Client: Which surface of the target does this binder cover?

Consultant: A mostly helical patch on the DnaA N-terminal domain-containing protein from an unclassified Methylobacterium, where aromatic side chains lie between arginines. Structures and binding outcomes here are all computed; no binder has been made or tested.

Client: The target sequence is: MHVDESVSGGGGSGGGNGSTEAAAAWGRVKRRLRAELGEDVFASWFARLELDCVVGGTARLTVPTRFLKSWIESHYLDRVLNTFKAEVEEIGRIEVGVRGTTAPVRPTRSRRHASLTLS

The starting binder, a minibinder of 83 residues, is: SRYNRHLERWMEEFDELEDLIEAYPGLRPRLIRELRRWFRRVLREIEVLIRGASPGAAEIIRGFRDALRKSVARFLREMAALQ

Backbone model:
């Protein structure tokens, strides 16, 4: 365990702060989820789930849409937590956020530019 | 599997419509009509996908349909509460 890049944490964000070890653990978690749930379930719900960081026993995960966030929280949160615990004992909590926004508490305005896909 | 690309596209389209409806209050009634039209279209396409799917895939697609229906209804209630 180490924190070699945390010193530059003010700007150096996701790349340097133990990311290699966290990325390896996340890789193992995903492989385990794929094995337990099967390829179709994994491809449907987990292929676009990404690890943002691990802080103080919380694994912060991200998904591309509010719908997928809600789906994972509703159906898979315990499975993800238990799988993560098997790889990183210190994990006691999972948080899921939507990528492209870190909006704290309000309904999301996740996109910088709204993309119009009206029929 | 190939149905997954449809699910991913629909999740993204819904997210975009939600963003637009929230971002443009002056257009909200029109954009909500577009959301409802989009949802009806998606439900029709889902029915086609289910009929052509293996039993396992159909179960996943039905789960998506049910969750999408709940999510659209929830969003519409939230938008009505802002009126």
């Amino acid at each position: 365990m180490h924190v070699d890049e945390s010193v530059s944490g003010g700007g150096g964000s996701g790349g340097g702060n133990g990311s290699t070890e966290a990325a390896a653990a996340w890789g193992r978690v995903k492989r385990r989820l794929r094995a337990e749930l099967g390829e179709d379930v994994f491809a449907s719900w987990f292929a676009r789930l990404e690890l943002d960081c691990v802080v103080g026993g919380t694994a912060r995960l991200t998904v591309p849409t509010r719908f997928l966030k809600s789906w994972i929280e509703s159906h898979y949160l315990d499975r993800v937590l238990n799988t993560f615990k098997a790889e990183v004992e210190e994990i006691g909590r999972i948080e899921v956020g939507v990528r492209g926004t870190t909006a704290p508490v309000r309904p999301t305005r996740s996109r910088r530019h709204a993309s119009l896909t009206l029929s | 599997s190939r149905y997954n690309r449809h699910l991913e596209r629909w999740m993204e389209e819904f997210d975009e419509l939600e963003d637009l409806i929230e971002a443009y209050p002056g257009l909200r009634p029109r954009l909500i009509r577009e959301l409802r039209r989009w949802f009806r279209r998606v439900l029709r396409e889902i029915e086609v996908l289910i009929r052509g799917a293996s039993p396992g895939a159909a179960e996943i697609i039905r789960g998506f349909r049910d969750a999408l229906r709940k999510s659209v209804a929830r969003f519409l209630r939230e938008m009505a509460a802002l009126q």

How do they meet?

Consultant: The binder's first helix runs past the target's Ser44, Arg48, Thr65 and Arg66, while its third rests against Trp45, Phe67 and Trp71. Each design is compared with the template, meaning the best binder so far.

Client: Does the Y3P change make it a weaker binder?

Consultant: Yes, weaker, as predicted. The binder's Tyr3 only grazes the target's Asp40 and Ser44, and proline makes no lasting contact. The binder shifts and its Asn4 loses a hydrogen bond to Ser44, so the cost may be indirect.

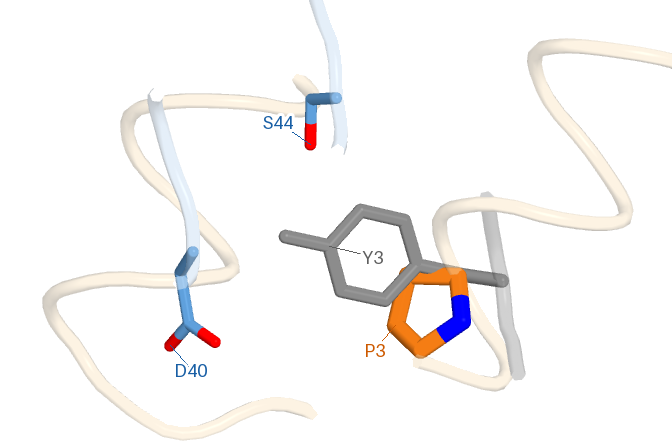
Y3P near the target's Asp40 and Ser44, with the old side chain gray, the new one orange and target residues blue. Here and below, any dashes link polar atoms that lie close in one sampled model; the discussion ignores those that don't recur across predictions.

Client: Do E12K, L31I and E34M make a better binder?

Consultant: No, a far worse one in the prediction, with no reliable pose. The binder's Glu12 forms a salt bridge with the target's Arg48, while its Leu31 and Glu34 make no steady contact. Lysine could repel Arg48, but the three changes cannot be separated.

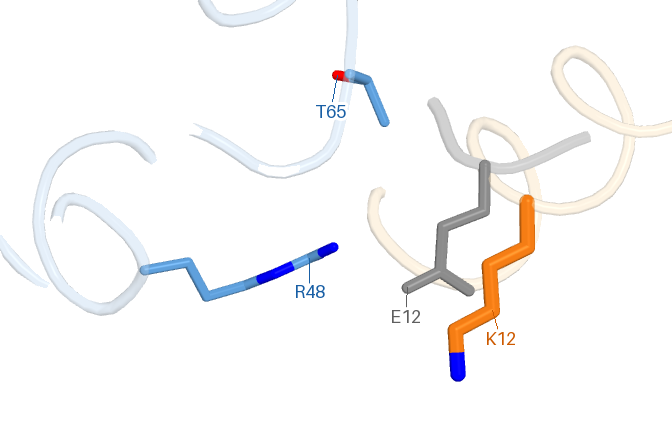
E12K, laid onto the template's pose, with the target's Arg48 and Thr65.

Client: What is the expected outcome of N4Q, E16R and D19Q?

Consultant: Likely improved, and this becomes the template. The binder's longer Gln4 keeps the hydrogen bond to the target's Ser44 and adds one to the Asp40 backbone, a plausible but unproven source of the gain. Its Arg16 makes no steady contact, Gln19 gives up a salt bridge to the target's Arg66, and Asp15 loses its backbone hydrogen bonds there.

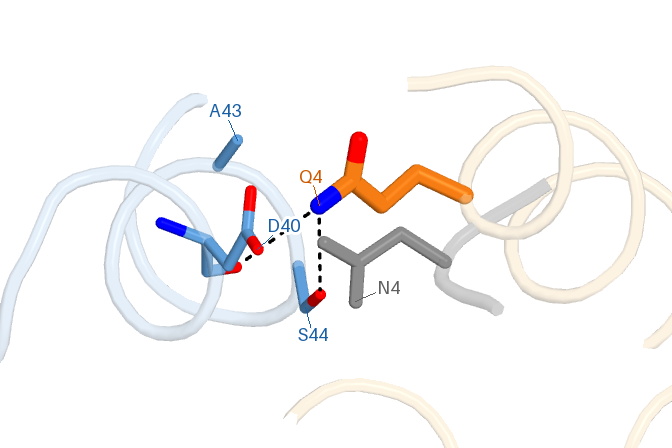
N4Q with the target's Asp40, Ala43 and Ser44.

Client: Is binding preserved with E8P?

Consultant: No, it is predicted to fall. The binder's Glu8 lies against the target's Arg48, which proline hardly reaches. Proline may also distort the helix: the pose moves, and the binder's Gln4 loses its bond to Asp40.

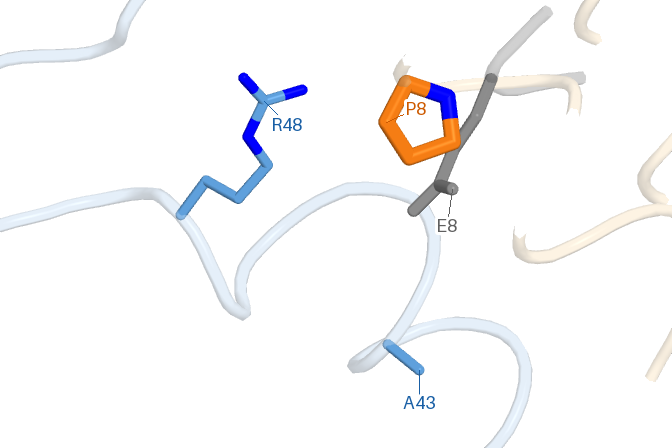
E8P with the target's Ala43 and Arg48.

Client: With S1Q, E12R and L68R, does it bind less or more avidly?

Consultant: Much less avidly, by prediction, and no dependable pose emerges. The binder's Ser1 is peripheral, but Glu12 pairs with the target's Arg48 and Leu68 packs against Phe67. Positive charge could be unwelcome at either spot.

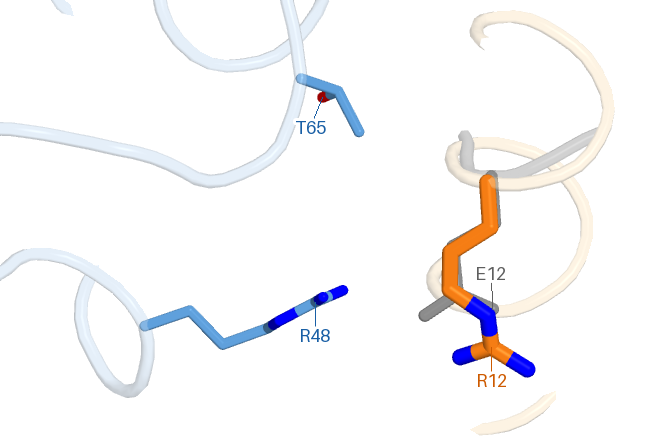
E12R, laid onto the template's pose, with the target's Arg48 and Thr65.

Client: Does Q19D weaken it?

Consultant: It is predicted to be stronger, in fact, and becomes the template. Where glutamine has no steady partner, the binder's Asp19 restores the salt bridge to the target's Arg66. Its Asp15 regains backbone hydrogen bonds with that arginine, and Met11 packs against Thr65, though Glu22 lets go of Arg66. This single change suggests that negative charge suits position 19.

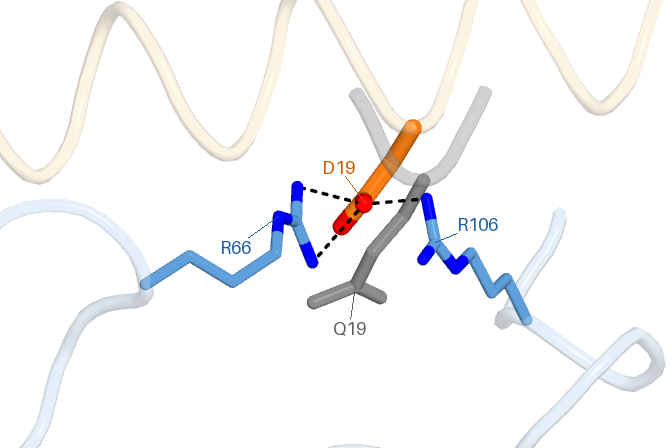
Q19D with the target's Arg66 and Arg106.

Client: Do E13Q, D15E and F64Y improve it?

Consultant: No, the modelled binding is far worse. The binder's Glu15 keeps the salt bridge to the target's Arg66 but loses aspartate's backbone hydrogen bonds and packing, perhaps because it is too long. Its Tyr64 retains the target's Phe67 but loses Trp45, and position 13 stays out of contact. The blame could be shared.

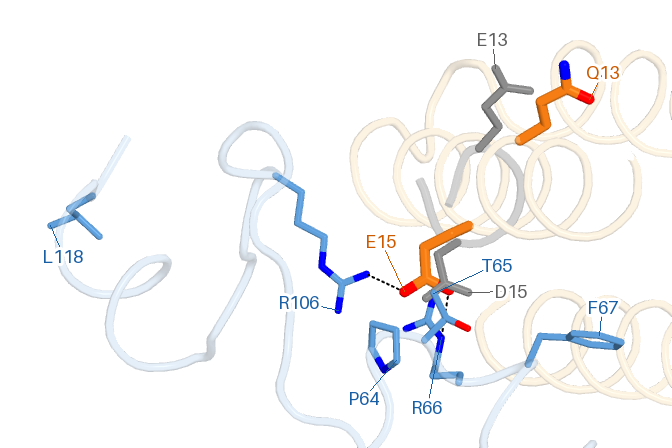
D15E and E13Q, with target residues including Thr65, Arg66 and Phe67.

Client: What should I expect from G63P?

Consultant: Binding likely comparable to the template, which stays. Glycine and proline alike only brush the target's Trp71. The binder's Met11 loses contact with Trp45 while its Glu22 gains a salt bridge to Arg66, with little net effect.

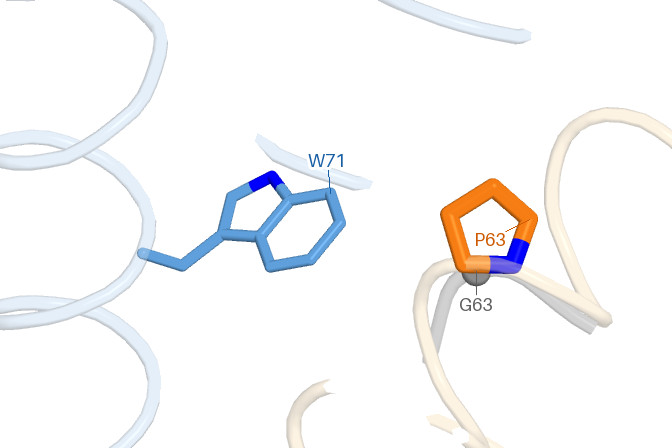
G63P beside the target's Trp71.

Client: Does binding survive E12R, E18M and Y24F?

Consultant: It is predicted to drop sharply. The binder's Arg12 loses the salt bridge to the target's Arg48, and Glu8 stops packing there. Its Met18 still lies against the target's Arg66 but cannot pair with the charge; position 24 makes no steady contact. Losing both acids probably outweighs the contacts gained elsewhere.

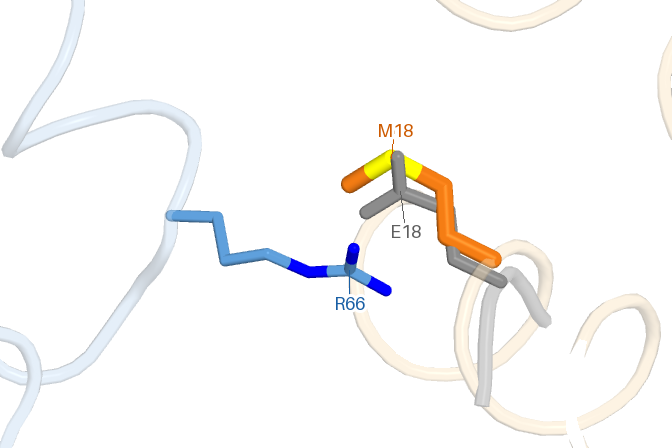
E18M with the target's Arg66.

Client: Do M11F, Y24L and I60V make it bind less or more avidly?

Consultant: Far less avidly, in the model. The binder's Met11 fits among the target's Trp45, Thr65, Phe67 and Leu68; rigid phenylalanine keeps all but Trp45. The binder's shorter Val60 also loses Trp45, while Leu24 stays out of contact. Poorer packing around that tryptophan may contribute.

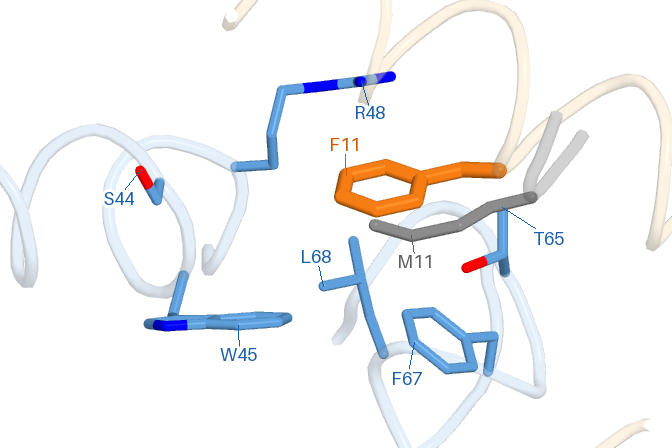
M11F with target residues including Trp45, Thr65, Phe67 and Leu68.

Client: Is it weaker with D15H, D19T and R41K?

Consultant: Yes, predicted to be much weaker. The binder's His15 touches only the target's Thr65, and neither it nor Thr19 holds Arg66 as the aspartates do. The binder's position 41 has no steady contact either way, so the lost acids are the likelier cause.

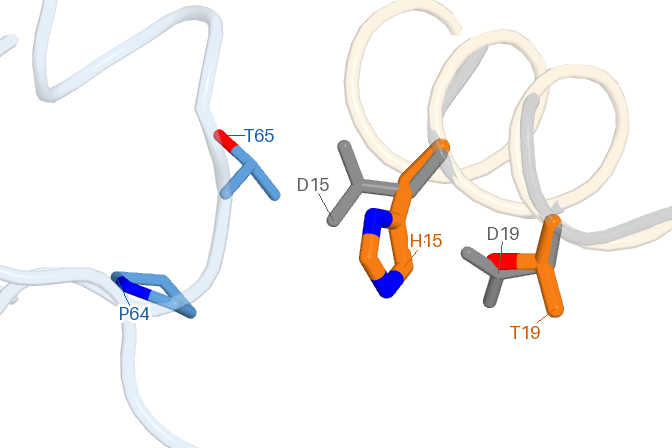
D15H and D19T, with the old binder laid onto the new pose, near the target's Pro64 and Thr65.

Client: Does E13D make a better binder?

Consultant: No, the prediction is about the same, so the template stays. Neither acid steadily touches the target, and the charge is unchanged.

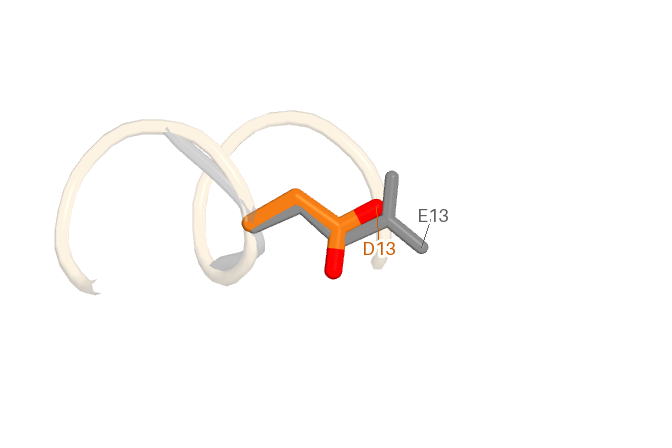
E13D, with the old binder laid onto the new pose and no target residue close enough to draw.

Client: What is the outlook for M11L?

Consultant: Binding is likely greatly impaired. The binder's Leu11 keeps the target's Phe67 and Leu68 but misses Trp45 and Thr65. The pose shifts, and the binder's Gln4 loses both hydrogen bonds. Being hydrophobic is apparently not enough; methionine's long, flexible, unbranched shape seems to matter.

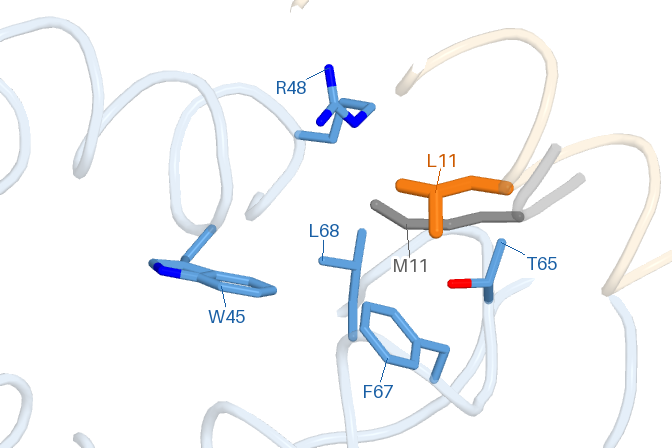
M11L with target residues including Trp45, Thr65, Phe67 and Leu68.

Client: Is binding preserved with M11Y, E13D and I60H?

Consultant: No, the computed loss is large. The binder's Tyr11 misses the target's Trp45, and its more polar His60 keeps Val41 but loses Asp40 and Trp45. Gln4 again loses its hydrogen bonds. Since E13D alone is neutral, suspicion falls on the other two changes.

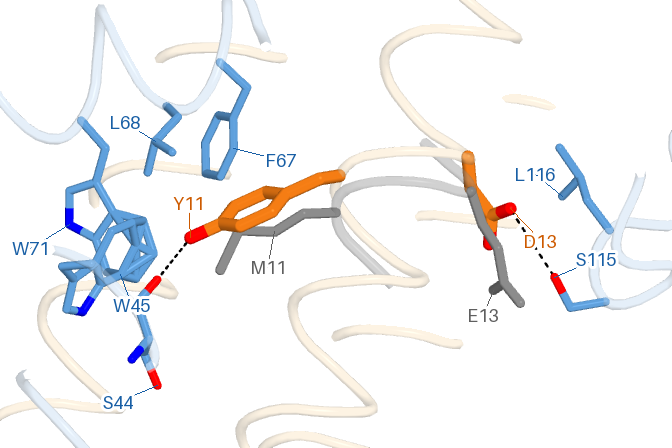
M11Y and E13D, with target residues including Trp45, Phe67 and Leu68.

Client: How avidly does it bind with L17S, Y24R and F64L?

Consultant: Much less avidly, by prediction. The binder's Leu64 still packs against the target's Trp45 and Phe67, and positions 17 and 24 have little contact before or after. The pose shifts and the binder's Met11 leaves Thr65, but the contacts do not explain so large a loss.

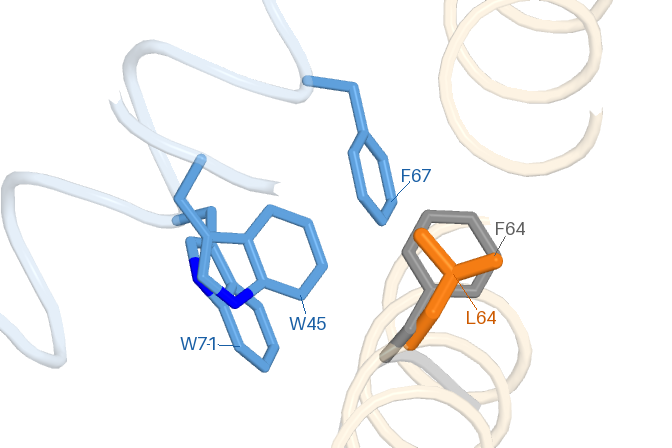
F64L with the target's Trp45, Phe67 and Trp71.

Client: Do E12L, D15L and L17F weaken it?

Consultant: Yes, greatly, in the prediction, leaving no credible pose. The binder's Leu17 has no steady target contact, but Glu12 and Asp15 pair with the target's Arg48 and Arg66. Leucine cannot form those salt bridges, which may explain the loss.

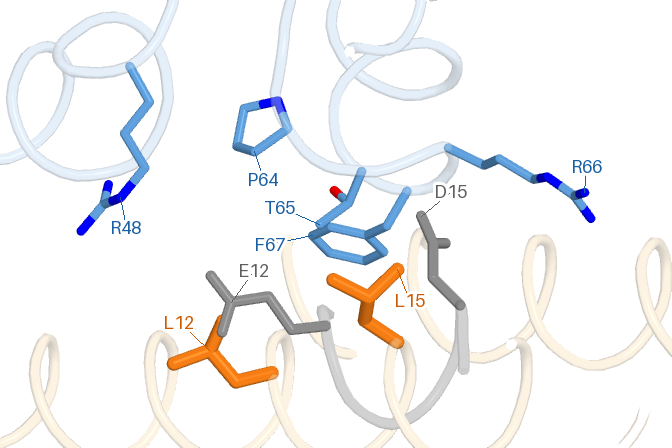
D15L and E12L, with target residues including Arg48, Thr65 and Arg66.

Client: Does L7Q make a better binder?

Consultant: No, a far worse one, as modelled. The binder's Leu7 just grazes the target's Trp45, whereas glutamine packs against Ser44 and hydrogen-bonds to its backbone. But the binder shifts, its Gln4 loses Ser44, and its Met11 loses Trp45. The new bond seems to come at the expense of the surrounding fit.

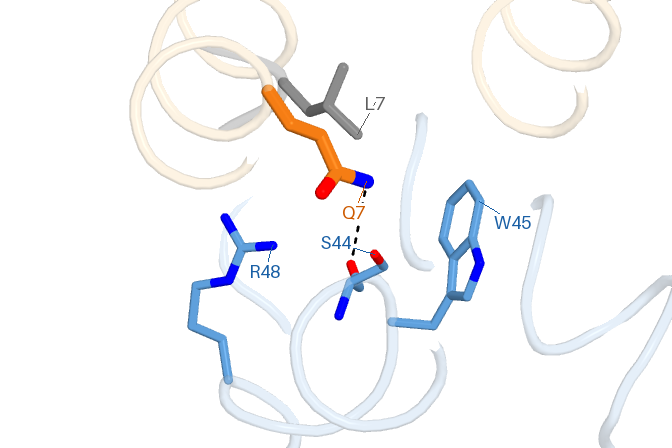
L7Q with the target's Ser44, Trp45 and Arg48.

Client: What is expected of R16D, D19Q and E22W?

Consultant: Likely much impaired binding. The binder's Gln19 trades the salt bridge to the target's Arg66 for packing against Arg106, and Trp22 loses glutamate's salt bridge to Arg106. Position 16 stays out of contact. The result fits the earlier preference for Asp19, though any of the changes may contribute.

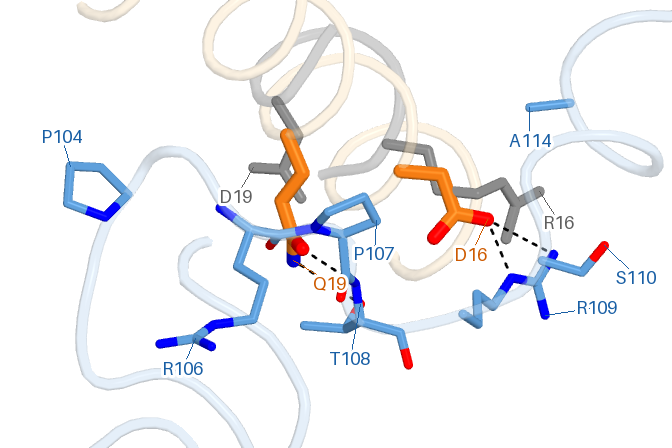
D19Q and R16D, with target residues including Pro104, Arg106 and Pro107.

Client: Is binding preserved with E13P?

Consultant: No, it is predicted to fall steeply, with no trustworthy pose. The binder's Glu13 has no steady target contact and can be swapped for aspartate, so proline probably acts by disrupting the first helix.

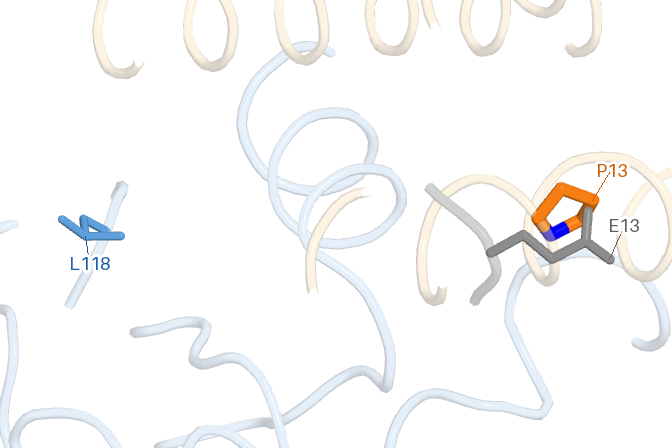
E13P with the target's Leu118.

Client: Which design is best overall?

Consultant: The one carrying N4Q and E16R, with Asp19 restored: SRYQRHLERWMEEFDRLEDLIEAYPGLRPRLIRELRRWFRRVLREIEVLIRGASPGAAEIIRGFRDALRKSVARFLREMAALQ

It is predicted to bind far better than the starting binder, with a confidently modelled interface. Its two changes are never assessed separately, though only Gln4 steadily touches the target.

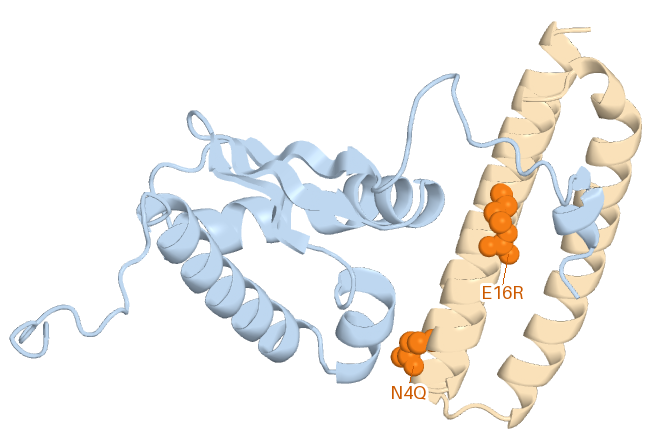
The final complex, with the target pale blue, the binder pale orange and side chains that differ from the start as orange spheres.

Client: So what does this target want from a binder?

Consultant: The predictions favor acids along the binder's first helix: Glu8 and Glu12 facing the target's Arg48, Asp15, Glu18 and Asp19 around Arg66, and Glu22 toward Arg106. Asp19 has the most direct support, while short Asp15 also hydrogen-bonds to the target's backbone.

They also favor a snug hydrophobic center, with the binder's flexible Met11 among the target's Trp45, Thr65, Phe67 and Leu68. The binder's Ile60, Phe64, Ala67 and Leu68 cover the aromatic patch, though none is varied alone. At the edge, its polar Gln4 holds the target's Asp40 and Ser44.

The predictions argue against removing or reversing the arginine-facing charges, putting leucine or aromatic rings at binder position 11, or placing glutamine at 7. Proline is tolerated at 63, but is best avoided in the first helix, even where the side chain makes no steady contact with the target.